The target is an archaeal signal peptidase I, or possibly one domain of it. Its site consists mainly of strands and adjoining loops, and the binder is a 124-residue nanobody.

Target sequence: MEVLKGNFNEGNEKHRGWIIGHFIDEKSPFHSKDFEIKWGRYKKGDSKISIGKNLKSETLTIMIHGRLKIIFPEYKKTFILDKEGDYLFFPKNISHSWVAEEDCMIIGIRWPSIPNDQKIV

Starting nanobody: QVQLQESGGGLVQAGGSLKLSCTASGLTFRDYGLGWFRQIARKKREFVASIAVNDLITNYLDSVKGRFIISRDDAKNTLYLQMNSLKPEDTAVYYCAAIDPDSEIVRYENFQYWGQGTQVTVSS

The site spans target R41 to I51, along with target R16, I71, P73 and S97 to V99. Below, residues not marked as the target's belong to the nanobody, numbered sequentially rather than by an antibody scheme. All structures and outcomes here are predicted, and none is measured. Each candidate is made from, and compared with, the best design so far, called the reference.

Problem: Suppose V53I+R107L is introduced. What happens to binding?

Solution: It likely weakens greatly. In the reference, V53 in CDR2 forms a backbone hydrogen bond with target I49, while R107 in CDR3 salt-bridges target D46 and hydrogen-bonds to the backbone of target R41. The candidate cannot be placed reliably. Leucine can make neither of arginine's polar contacts, a plausible cause, though the pair does not isolate it.

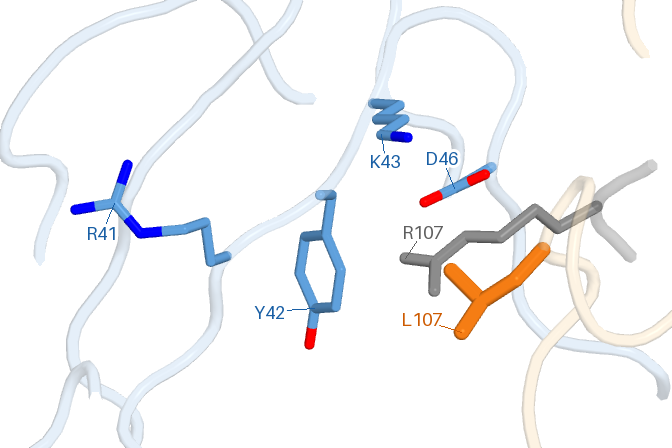
R107L is shown with the old side chain gray, the new one orange, and target R41, Y42, K43 and D46 blue. Each close-up shows one of several predicted models, with close polar atoms joined by dashes; a bond that most other predictions lack is treated as absent in the text.

Problem: Would G33R+V53T bind less well than the reference?

Solution: Yes, far less well, by prediction. G33 in CDR1 only grazes target I49, and V53 lies against target S50. After mutation, no convincing complex emerges. Arginine may crowd the interface, or threonine may be too polar.

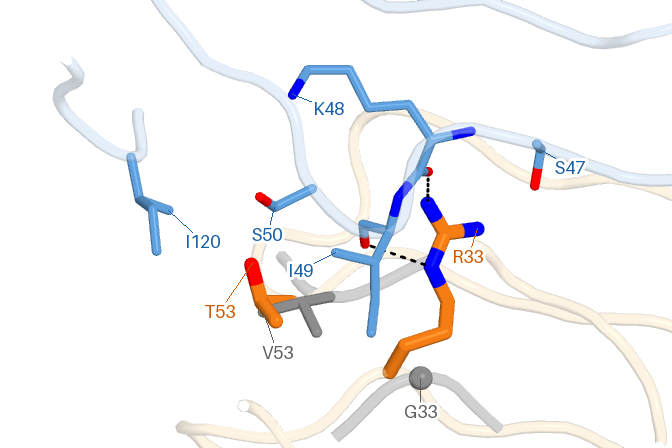
G33R+V53T is shown with target S47 to S50 and I120.

Problem: Rate G33D for its effect on binding.

Solution: Very harmful, most likely. Replacing this glycine is enough to leave the binding mode uncertain. There may be little room for a side chain beside hydrophobic target I49, which would also fit the arginine result.

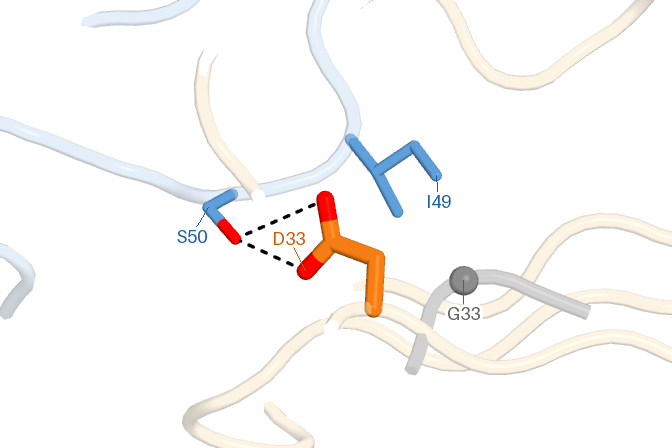
G33D is shown with target I49 and S50.

Problem: What is the expected outcome of N54S+Y108K?

Solution: Probably improved binding, and this candidate becomes the reference. N54 hydrogen-bonds to the backbone of target V121, whereas the smaller S54 rests against target I51. Position 108 makes no lasting contact either way. A52 gains packing with target I49, while L56, I57 and I99 each lose a contact. CDR2 seems to resettle, but neither mutation can yet take the credit.

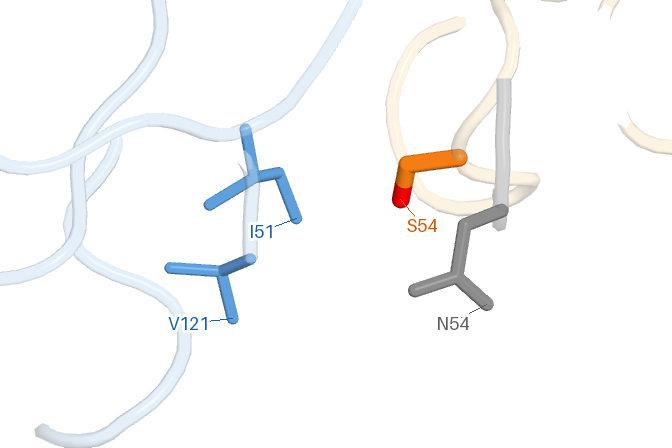
N54S is shown with target I51 and V121.

Problem: Suppose the nanobody carries I105T. How does binding respond?

Solution: It probably weakens sharply. I105 in CDR3 nestles against target Y42, D46 and W98. Threonine keeps only target D46, and a new contact between V106 and target S47 does not compensate. The two aromatic rings appear to need a larger, nonpolar partner.

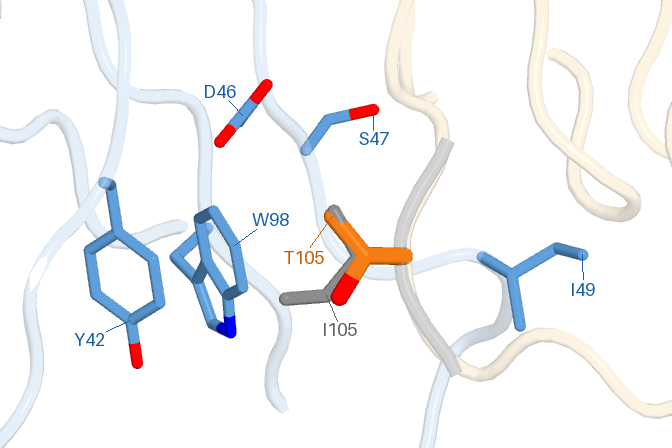
I105T is shown with target Y42, D46 and W98.

Problem: Would I57E bind less well than the reference?

Solution: Yes, predicted binding is much weaker. I57 in CDR2 lies against target S50 and S97, and with glutamate the nanobody finds no dependable position. Burying a carboxylate in place of a hydrocarbon probably costs too much hydration.

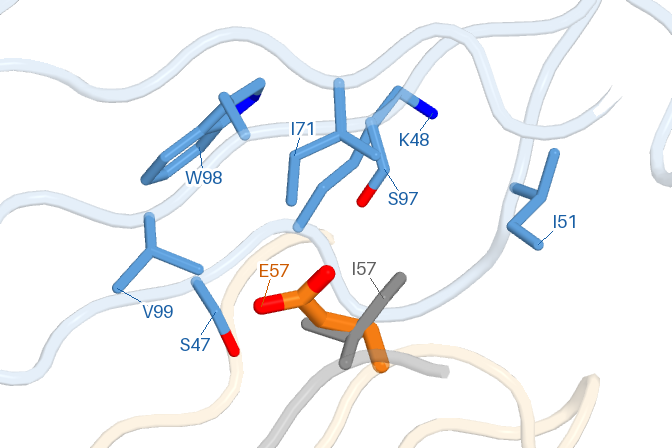
I57E is shown with target K48, I51, I71 and S97.

Problem: Rate S54N as a change to binding.

Solution: Harmful, most likely. Because K108 stays, this reversal isolates position 54 and favors serine. The contacts do not explain why: asparagine also touches target I51, and L56, I57 and I99 regain packing with target I51, I71 and I49, respectively. More contacts need not mean a better design.

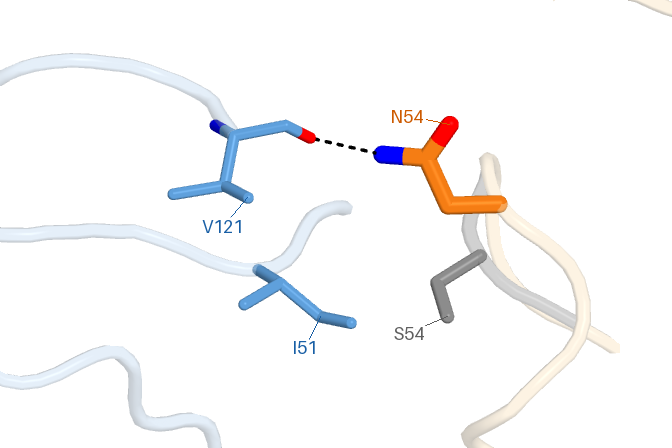
S54N is shown with target I51 and V121.

Problem: What outcome is expected from R107K?

Solution: Probably greatly diminished binding. R107 lies along target K43 and D46 and salt-bridges the latter. Lysine still touches target D46 but lacks the bridge. I105 also loses target Y42, and framework D62 comes near the like-charged target E102. Positive charge alone seems unable to replace arginine's reach and broad guanidinium group.

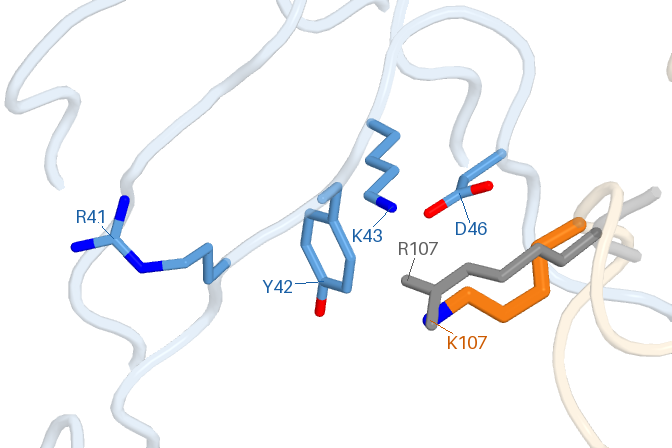
R107K is shown with target R41, Y42, K43 and D46.

Problem: Suppose D102E+R107K is introduced. What happens to binding?

Solution: It likely falls steeply. E102 preserves the backbone hydrogen bond that D102 makes to target R16. This time K107 does salt-bridge target D46, yet it again misses target K43. The bridge alone therefore seems insufficient, although D102E may carry its own cost.

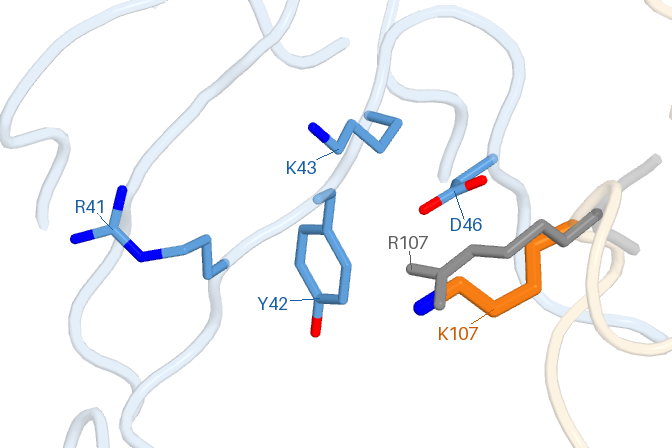
R107K, one of the pair, is shown with target K43 and D46.

Problem: Would I57Q+R107N bind less well than the reference?

Solution: Yes, it is expected to bind far less well. Glutamine puts a polar amide where I57 meets target S50 and S97, and short, neutral asparagine cannot salt-bridge target D46. No trustworthy arrangement results, and either mutation could be responsible.

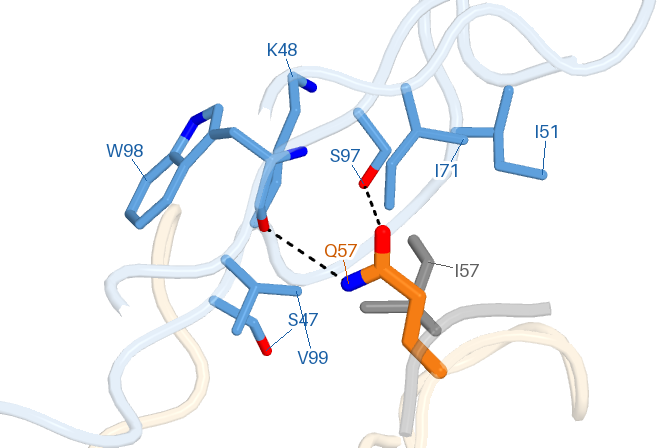
I57Q is shown with target K48, I51, I71 and S97.

Problem: Rate A52G+V53I for its effect on binding.

Solution: Beneficial, most likely, and both mutations enter the reference. Glycine gives up most of alanine's contact with target I49. I53 keeps valine's backbone hydrogen bond and packing with that residue but leaves target S50. L56 and I57 now reach target I51, while N59 loses packing against target G45.

Trimming one side chain while enlarging its neighbor may seat CDR2 better, though their contributions cannot be separated. Since I53 is tolerated here, R107L looks the likelier cause of the first candidate's decline.

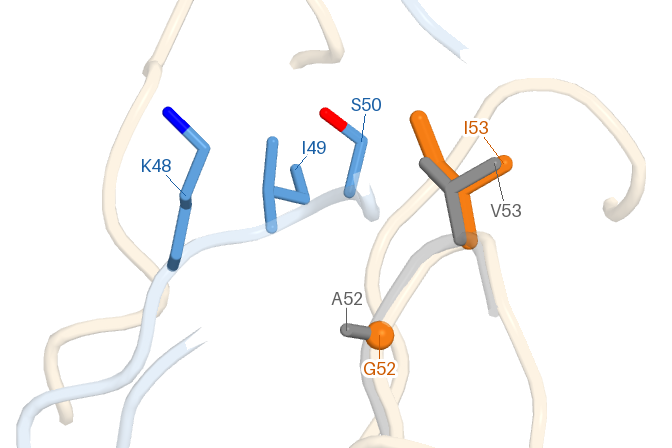
A52G+V53I is shown with target K48, I49 and S50.

Problem: What is the expected outcome of I57Y?

Solution: Probably much weaker binding. I57 fits among target K48, S50, I51 and S97. Tyrosine trades the first two for target I71, while S54 loses target I51 and N59 loses target V99. The ring seems to displace its neighbors, suggesting that shape matters here as well as polarity.

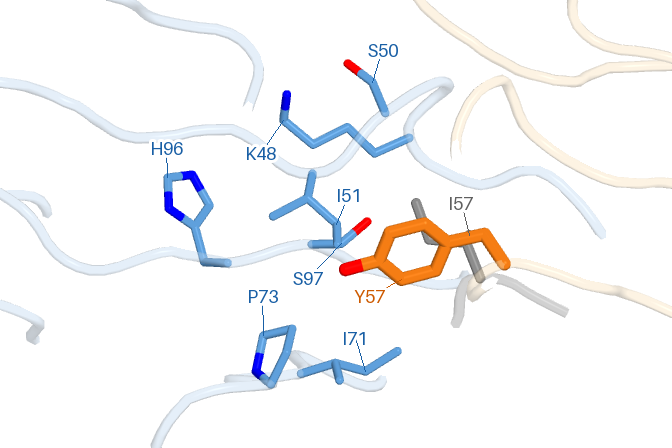
I57Y is shown with target K48, S50, I51, I71 and S97.

Problem: Suppose G52F is introduced. How does binding change?

Solution: It probably drops severely. G52 just brushes target I49, and with phenylalanine no reliable complex is modelled. Alanine and glycine are both accommodated, so the ring is presumably too bulky.

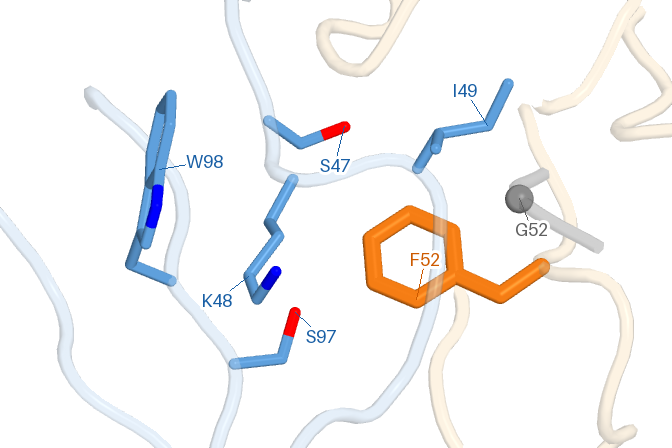
G52F is shown with target S47, K48, I49 and W98.

Problem: Would G33Q+S54Y bind less well than the reference?

Solution: Yes, computed binding is far poorer. Small residues beside target I49 and I51 both become large, and the nanobody's placement turns uncertain. Crowding would fit the earlier results at both positions, but neither mutation is isolated.

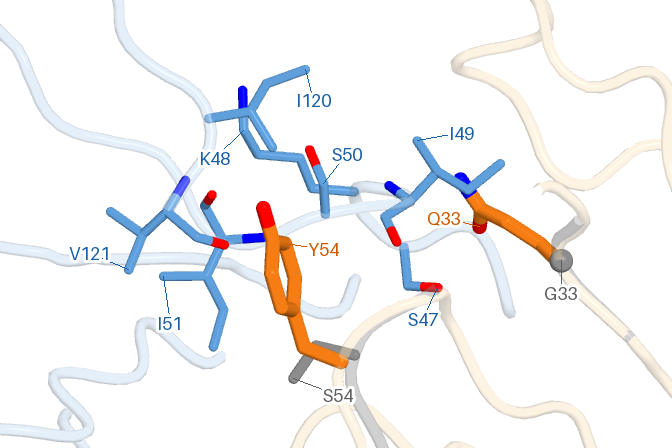
G33Q+S54Y is laid onto the reference's pose, with target I49, I51, I120 and V121.

Problem: Rate P101K as a change to binding.

Solution: Beneficial, most likely, and it joins the reference. Proline and lysine at this CDR3 position both merely skim target I49, so the contacts do not explain the gain. Removing proline's backbone constraint may let the loop settle more comfortably.

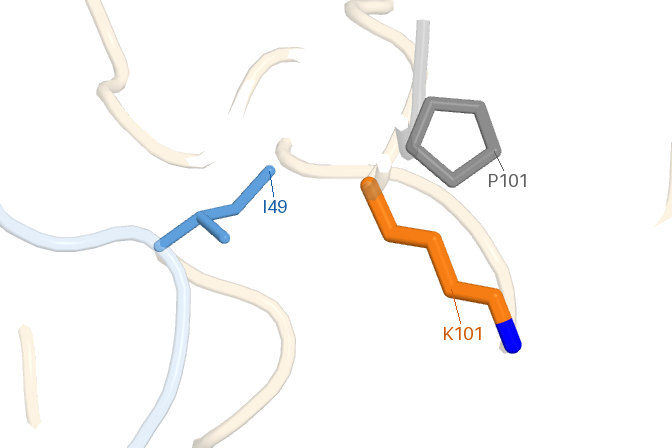
P101K is shown with target I49.

The best design overall carries A52G+V53I+N54S+P101K+Y108K. It is predicted to bind far better than the starting nanobody, with a confidently modelled interface.

Final sequence: QVQLQESGGGLVQAGGSLKLSCTASGLTFRDYGLGWFRQIARKKREFVASIGISDLITNYLDSVKGRFIISRDDAKNTLYLQMNSLKPEDTAVYYCAAIDKDSEIVRKENFQYWGQGTQVTVSS

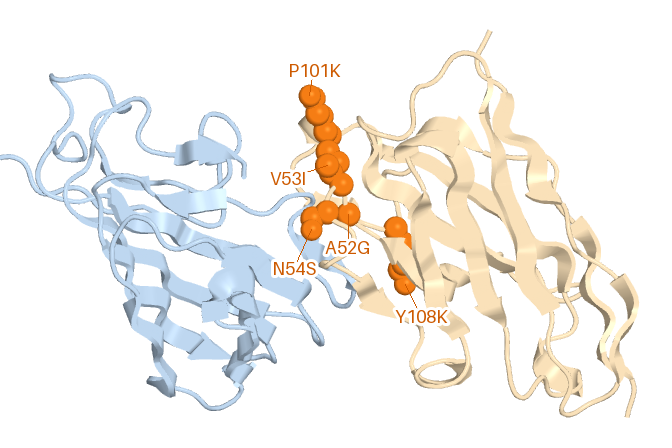
The final complex is shown with the target pale blue, the nanobody pale orange, and side chains that differ from the start as orange spheres.

The predictions favor a binder that grips target S47 to I51 with both CDR2 and CDR3. I53 and E104 pair backbone to backbone with target I49, as V106 does with target S47. Nonpolar packing surrounds these bonds, with I105 against target Y42 and W98, and L56 and I57 against target I51. Arginine is preferred at 107, facing target D46. Salt bridges from E104 to target R16 and from D62 to target K44, plus a hydrogen bond from N59 to target G45, add to the interface, though no mutation tests them.

The predictions also favor small residues: glycine at 33, serine at 54, and glycine at 52 when paired with isoleucine at 53. Lysine is preferred to proline at 101. They argue against side chains at 33, bulk at 52, glutamate or tyrosine at 57, a smaller polar residue at 105, and even the conservative swap to lysine at 107.